# Design review: a minibinder against a Chryseobacterium DUF3997 protein

The target was a DUF3997 domain-containing protein from Chryseobacterium.

Target sequence: MPTTKKLYLKILFSILLLSAFFSCDKKETVPVTGNRTSNEITFISMSHIGGTLGEYTIVKVTKDSVFAEKGATANKTHKEWASSINIDTWKRLISPINVNDLDDIKSSPSQQPVDGIDETFQIRTPAKSHIYVNSFADTVHYRQLQQFKEQLVLILPKEYQ

Starting binder sequence: QDEELRQVLREMIRQYQEHRRRIQQEVQQNGGKGVTPEQLQQLLQRFERKMRQHMQLLMRAFR

Predicted structure:
Amino acid sequence: MPTTKKLYLKILFSILLLSAFFSCDKKETVPVTGNRTSNEITFISMSHIGGTLGEYTIVKVTKDSVFAEKGATANKTHKEWASSINIDTWKRLISPINVNDLDDIKSSPSQQPVDGIDETFQIRTPAKSHIYVNSFADTVHYRQLQQFKEQLVLILPKEYQ
Amino acid sequence: QDEELRQVLREMIRQYQEHRRRIQQEVQQNGGKGVTPEQLQQLLQRFERKMRQHMQLLMRAFR
């Protein structure tokens, strides 16, 4: 039986390889010499991941686009959908989220070990990429994320809700 | 950006290791009744594969 160290090393190696490919946060096209607005939300992703079948629903939204994917790794099922959105839709989607709260929203432990579902968010601003796992336990701040989810449902096809 | 993801993944690895220890302790406390060493090994291997798949999906979500 391999030891926990061998499992740990394999997972760390996989993470390091994937981290080396994270280069999509490069905004070098506009070298800003003045002030920048560091609190503006530019991107949100939301996911639900887990269960015994390795199910996933992943949604990514920008000011002009929405992308969704859904599947289960055990069943080897996968589908995806994308659409454009207009700026008024983007403004409605992000309106529940107070950018001043982004550093204060708390995560809670993953439910993966008991085949639970993790809910995740990634919320990007020019200054920082905020990542949250299972923030439903943060009763002070979660309503913002729940309201975002309610707005998102209105623009997603039913099967990605 | 990358640091936030690394912190999430490190915490998930820690939780995985704690849960793995609990499984092994439960098998020990029951004197191994109903579970052969080979069955325990296969259970832990499936648990490892599920955790790796979960982390790959998380990285996909945050890409």

All structures and outcomes here are computed predictions, untested by experiment.

## The second helix and the target's sheet

In the presence of H54N, predicted binding appeared enhanced over the starting design. In the binder's second helix, H54 had rested against target I49, Q112 and D118, hydrogen bonding to D118. Asparagine kept I49 and Q112 but let go of D118, and the pose shifted, bringing binder L5 and V8 onto target I131. The smaller side chain may have let the binder settle better overall. This design became the reference, the best so far and the base for further mutations.

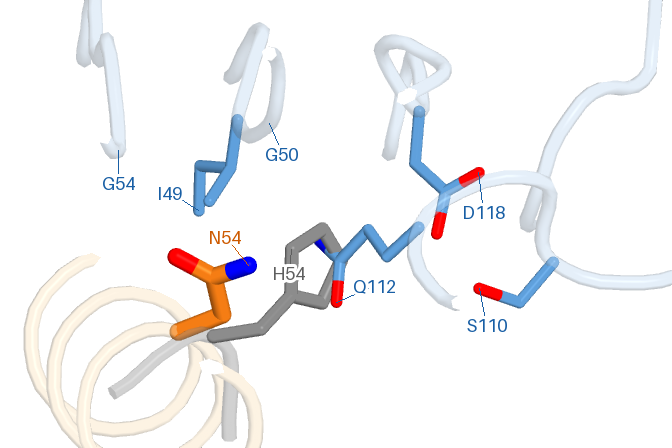
H54N is shown near target I49, Q112 and D118, with the old side chain gray, the new one orange and target residues blue. Only one of the repeated predictions is pictured each time, with dashes for its possible hydrogen bonds; the text follows the consensus of the predictions, so the two can differ.

The Q53S and R60I variant was predicted to bind far less strongly than the reference, and was dropped. Binder S53 made a hydrogen bond to target T73, where glutamine had only packed. Isoleucine at binder position 60 kept the backbone hydrogen bond to target K60 but lost the salt bridge to target E69. That missing charge pair was a plausible cause, though neither mutation was tried alone.

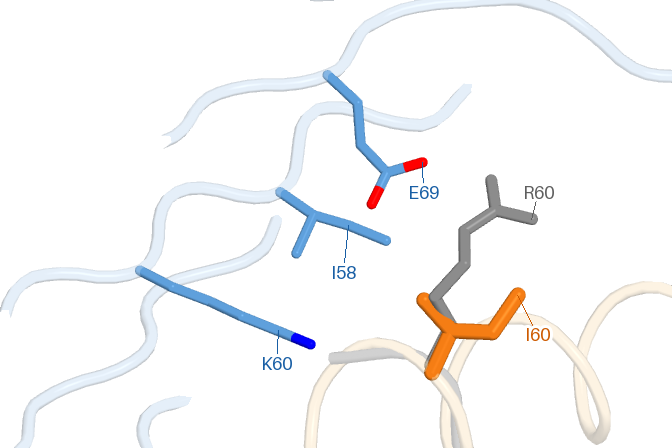
R60I is shown with target I58, K60 and E69, the old binder laid onto the new pose.

Carrying Q53D, L57E and F62D, the binder was predicted to be far weaker, and the reference stood. Previously, binder Q53 had met target T73, L57 had covered target I49 and Y56, and F62 had lain across target T120, Q122 and I131. The variant could not be placed reliably. Carboxylates are costly to remove from water, so putting them in place of hydrophobic contacts probably undermined this patch.

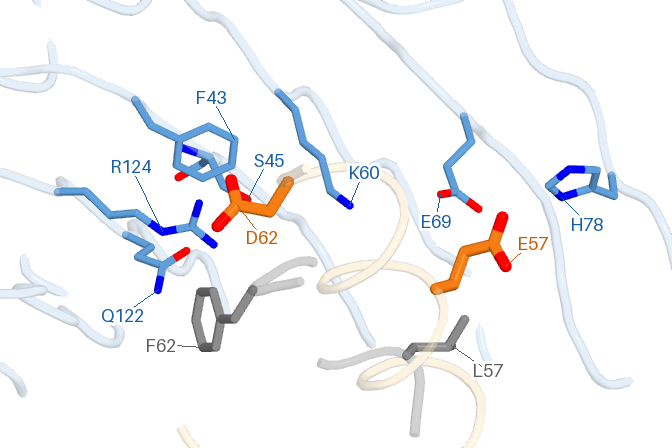
F62D and L57E are laid onto the earlier design's pose, near target F43, K60, E69, Q122 and R124.

## The first helix and the target's P109–D115 loop

The variant with L5Q and H19Q gave a predicted affinity gain and became the reference. Binder Q5 met target I131, as leucine had. Binder Q19 gave up histidine's hydrogen bond to the backbone of target P113 but lay against both P113 and V114, while binder Y16 gained packing with target Q112. A better fit along this loop may have helped, although the mutations were not separated.

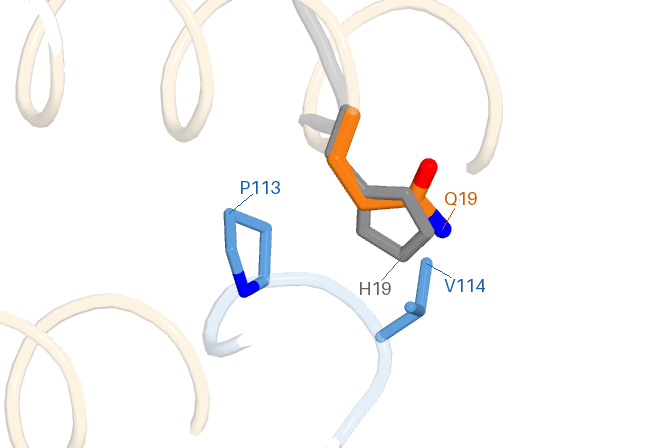
H19Q is shown with target P113 and V114, the old binder laid onto the new pose.

Q15M and R20Q, within the first helix, disfavored predicted binding and were not kept. Binder Q15 had leaned on target P109 and hydrogen bonded to the backbone of target S110. Methionine, which cannot donate such a bond from its side chain, only grazed the loop. Binder Q20 also lost arginine's contact with target I11, so either change could have been responsible.

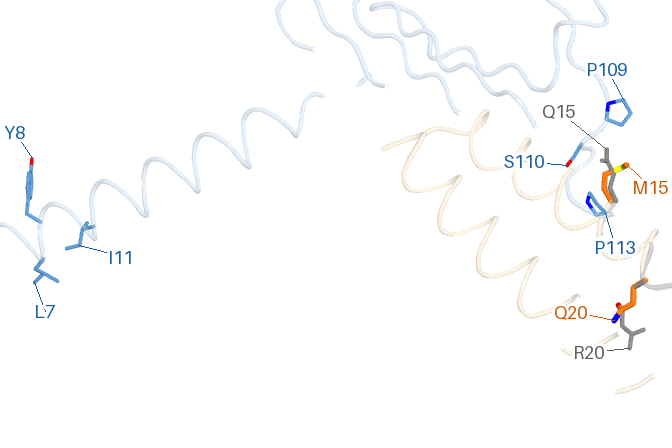
Q15M and R20Q are shown with target I11, P109, S110 and P113.

For M12T, Q24Y and Q45W, the computed verdict on binding was unfavorable, and the design was set aside. Binder M12 had reached target S110 and V133, whereas the shorter threonine only skimmed S110 and Q112. Binder Q15 also slipped off target P109. Neither Y24 nor W45 of the binder held a lasting contact, which made lost reach at position 12 the likeliest, though unproven, explanation.

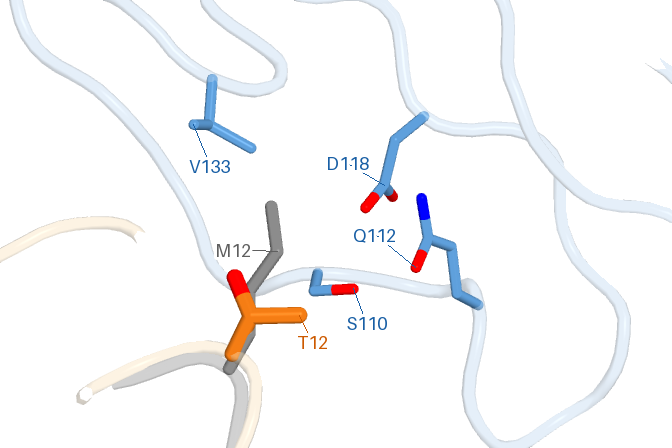
M12T is shown with target S110, Q112, D118 and V133.

In the presence of Q5R, Y16F and Q19E, predicted binding appeared greatly diminished, so the reference stayed. Binder F16 still lay against target Q112 and P113 but lacked the hydroxyl for tyrosine's hydrogen bond to Q112. Binder E19 kept its contacts while placing a charge beside nonpolar target P113 and V114, and binder R5 scarcely reached target I131. Any of these could have contributed.

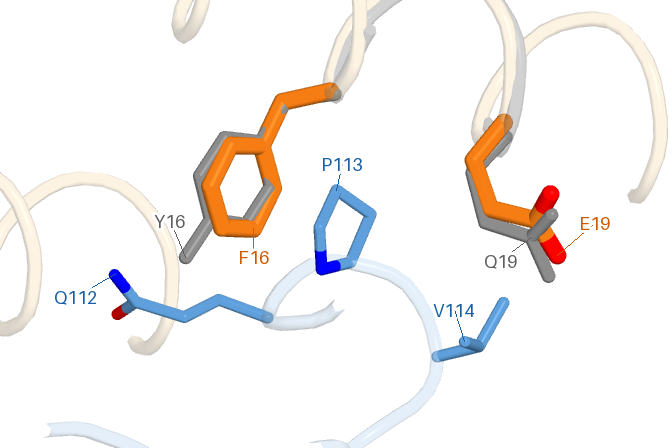
Y16F and Q19E are shown with target Q112, P113 and V114.

## The binder's tail and the target's N-terminal segment

The R21Q and F62L variant was predicted to bind about as strongly as the reference, and was not adopted. Binder position 21 had no persistent target contact in either form. In the binder's tail, L62 retained target Q122 and I131 and the backbone hydrogen bond to R124, but fell short of T120.

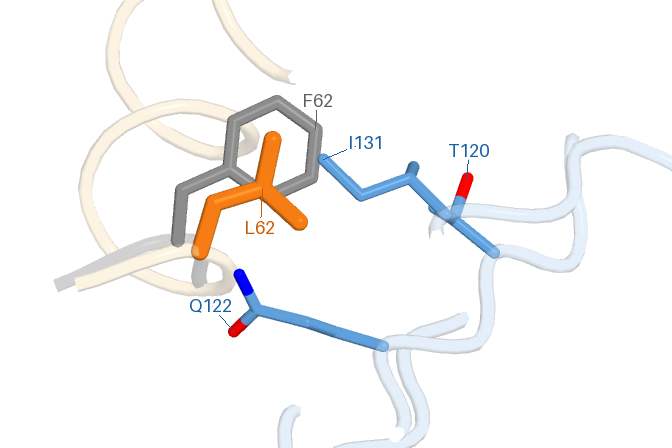
F62L is shown with target T120, Q122 and I131.

Carrying E48L, the binder was expected to be weaker than the reference, and the mutation was discarded. Both side chains rested on target I11, and binder Q41 gained a contact with target L7. These contacts did not explain the decline.

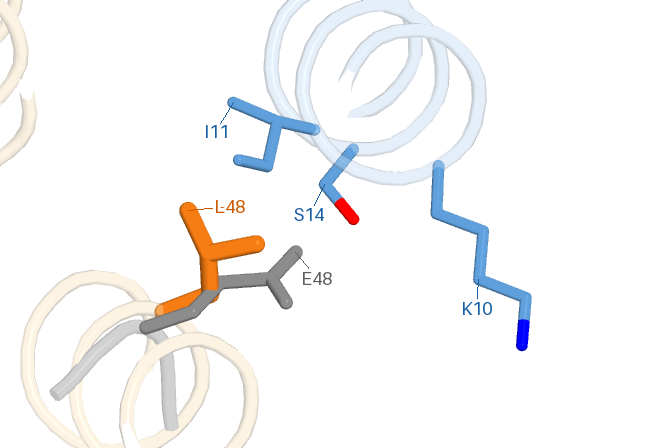
E48L is shown with target K10, I11 and S14.

F62L alone gave predicted affinity parity, leaving the reference unchanged. Leucine again held target Q122 and I131 without T120, and binder R63 gained a backbone hydrogen bond to target R124. An aromatic ring thus seemed dispensable here when another hydrophobic side chain replaced it. The matching result also suggested that R21Q had done little.

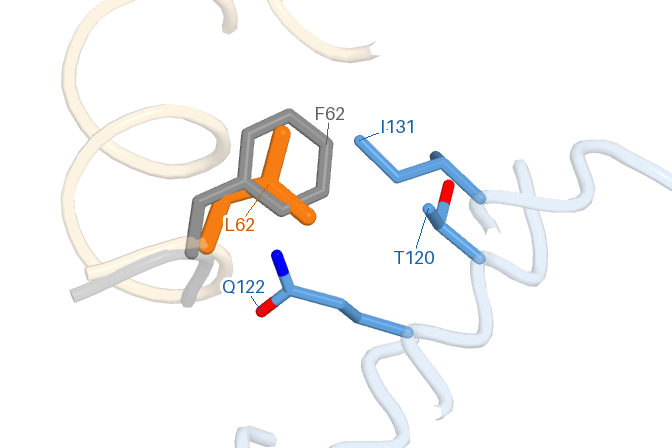
The lone F62L mutation is shown beside target T120, Q122 and I131.

M59L, within the second helix, had a neutral influence on predicted binding and was not retained. Methionine had only brushed target L18 and F21, and leucine made no lasting contact, so there was apparently little to lose.

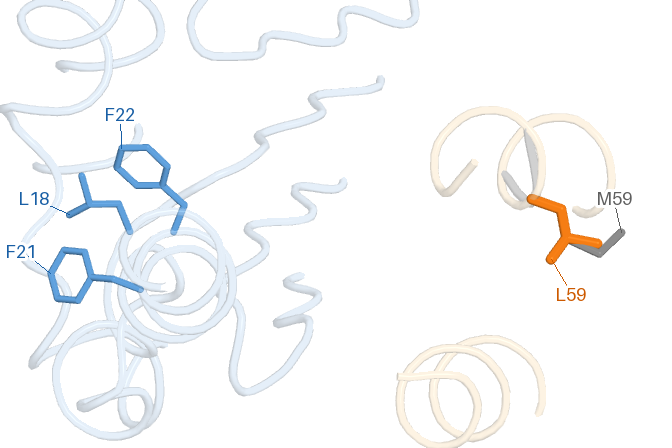
M59L is shown with target L18, F21 and F22.

For D2N and L9F, the computed verdict on binding was neutral, and the reference stood. Neither binder position had engaged the target consistently before. Now N2 grazed target D25 and F9 met target F22, while binder F62 lost target T120. Added hydrophobic contact with the target's N-terminal segment brought no evident net benefit.

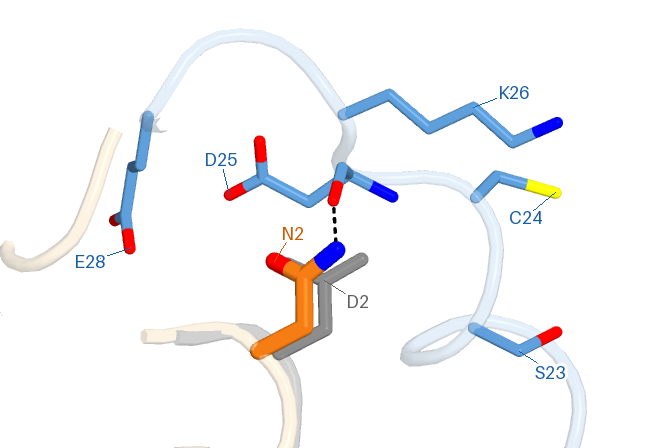
D2N is shown with target S23, C24, D25 and K26.

## The region around target D118

In the presence of M12H, E48D and R63Q, predicted binding appeared enhanced, and this design became the reference. Binder H12 kept methionine's contacts with target S110 and V133 and added a hydrogen bond to D118, the target residue released earlier by H54N. In a shifted pose, binder Q63 lay on target F43 and R124 and made backbone hydrogen bonds to Q122 and R124, where arginine had made only glancing contact. Binder D48 no longer reached target I11. Positions 12 and 63 both offered plausible sources of the gain, but neither was isolated.

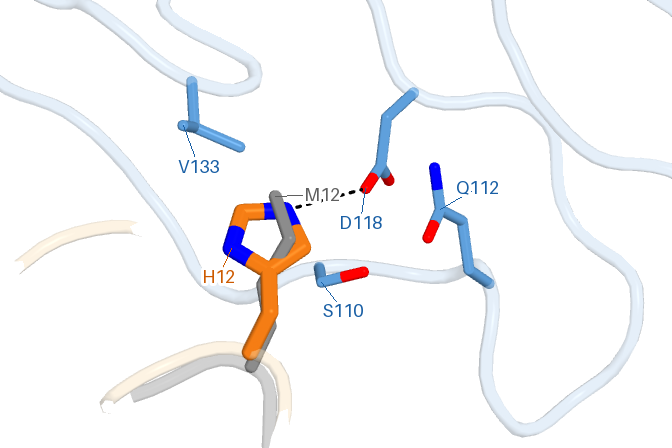
M12H is shown with target S110, Q112, D118 and V133.

The Q1S and H12K variant was predicted to bind about as strongly as this reference, and was not taken forward. Binder K12 left target V133 but formed a salt bridge with D118 and hydrogen bonds to S110 and Q112. Binder position 1 stayed marginal, while binder Q63 lost target F43 and its backbone hydrogen bonds. Gains and losses may have cancelled, with lysine serving as another suitable partner for the target's aspartate.

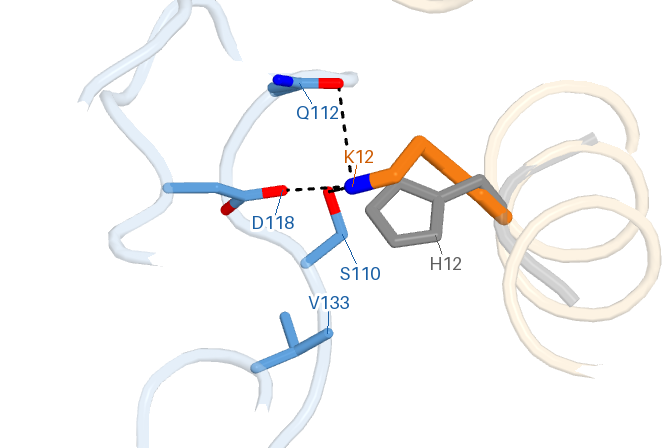
H12K is shown with target S110, Q112, D118 and V133.

## The patch at target I49 and Y56

Carrying N54T and L57W, the binder was predicted to be far weaker, and the design was rejected. Binder T54 hydrogen bonded to target Q112 but lost I49. Binder W57 kept leucine's partners, target I49 and Y56, and added a hydrogen bond to T73. However, the pose moved, breaking the bond from binder Y16 to target Q112 and the contact of binder Q19 with target V114. The bulky indole may have displaced the binder, though threonine could have shared the blame.

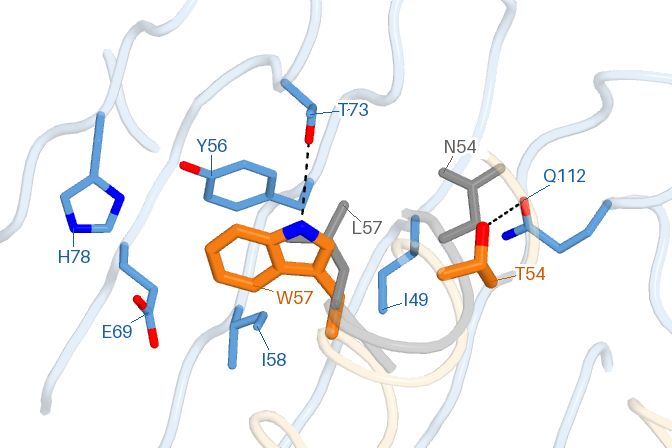
L57W and N54T are shown with target I49, Y56, T73 and Q112.

The variant with Q15M, K50H and L57D gave a large predicted affinity loss and was dropped. Binder M15 again lacked the hydrogen bond to the backbone of target S110. Binder H50 traded lysine's salt bridge with target D115 for contact with T52. Binder D57 remained against target I49 and Y56, but now presented a charge to a hydrophobic surface. Each change was a plausible liability, and their shares were unresolved.

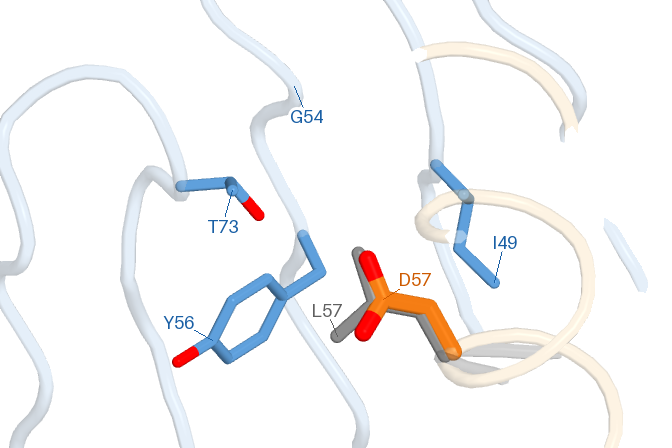
L57D is shown with target I49, Y56 and T73, the old binder laid onto the new pose.

## The strand around target S45

E4W and A61R, near opposite ends of the binder's sequence, strongly disfavored predicted binding and were not kept. Binder E4 had lain against target I131 and hydrogen bonded to its backbone. Binder A61 had sat on target I58, with a backbone hydrogen bond to S45. No dependable pose emerged for the variant. Loss of the glutamate's bond, or a positive charge brought near target K60, might have been the cause.

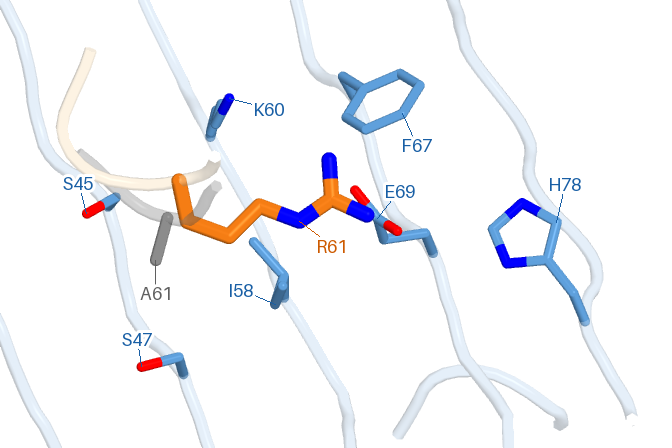
A61R is laid onto the earlier design's pose, near target S45, S47, I58 and K60.

For A61F, the computed verdict on binding was neutral, and the reference stayed. The ring spread across target S45, M46, S47, I58, T120, F121 and Q122, but the backbone hydrogen bond to S45 disappeared. Binder L58 also lost target I49 and T120, and binder F62 lost target Q122. The site therefore seemed to accept bulk, though at the expense of neighboring contacts.

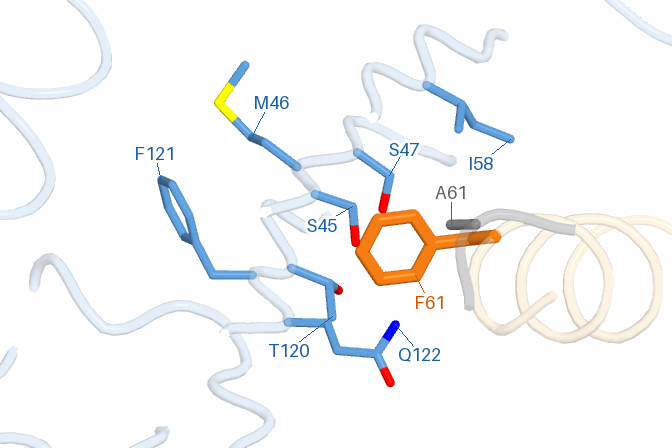
A61F is shown with target S45, S47, I58, T120 and Q122.

In the presence of Q1I and A61T, predicted binding appeared essentially unaffected, and neither was adopted. Binder T61 preserved the backbone hydrogen bond to target S45 and exchanged contact with I58 for packing and a hydrogen bond at S47. Binder I1 only brushed target D25. Losses elsewhere, including binder L58 from target I49 and binder Q63 from target F43, may have offset the new polar contacts.

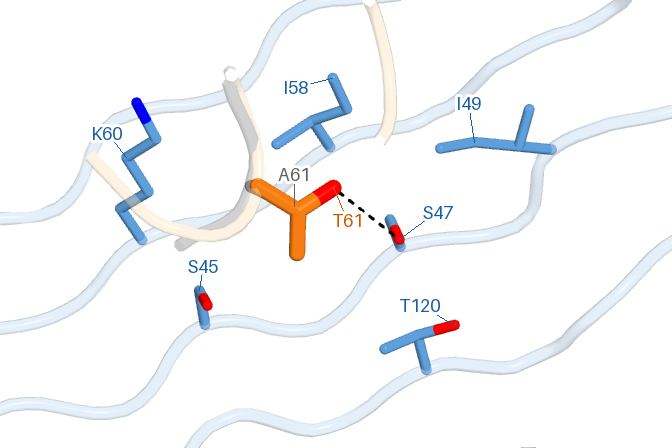
A61T is shown with target S45, S47 and I58, the old binder laid onto the new pose.

## The whole interface

The best design overall carried L5Q, M12H, H19Q, E48D, H54N and R63Q. It was predicted to bind far better than the starting binder, and its interface was modelled with confidence.

Final binder sequence: QDEEQRQVLREHIRQYQEQRRRIQQEVQQNGGKGVTPEQLQQLLQRFDRKMRQNMQLLMRAFQ

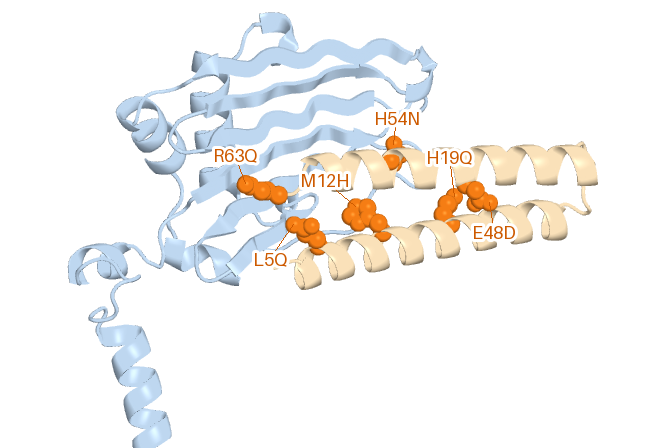
The final complex is shown with the target pale blue, the binder pale orange and the side chains that differ from the start as orange spheres.

On the target's sheet, the predictions favored hydrophobic side chains of moderate size with polar neighbors. Binder L57 and L58 covered target I49, Y56 and T120, and either phenylalanine or leucine served at binder position 62 against target Q122 and I131. Asparagine was preferred to histidine at binder position 54, the only gain traced to a single mutation. Alanine, threonine and phenylalanine all fitted at position 61, while binder E4, Q5 and V8 gathered around target I131 and binder Q63 met target F43 and R124.

Along the target's P109–D115 loop and nearby D118, the predictions favored side chains that combined packing with hydrogen bonding: histidine or lysine at binder position 12, glutamine at 15 and tyrosine at 16, with an uncharged glutamine at 19. The best design also retained salt bridges from binder K50 to target D115 and from binder R60 to target E69.

The predictions argued against acidic residues at binder positions 19, 57 and 62, tryptophan at 57, threonine at 12, leucine at 48, and E4W paired with A61R. Designs that removed either salt bridge, or the hydrogen bonds of binder Q15 or Y16, also fared worse. Apart from E48L, these warnings came from combined mutations, so they marked likely liabilities whose individual effects remained unknown.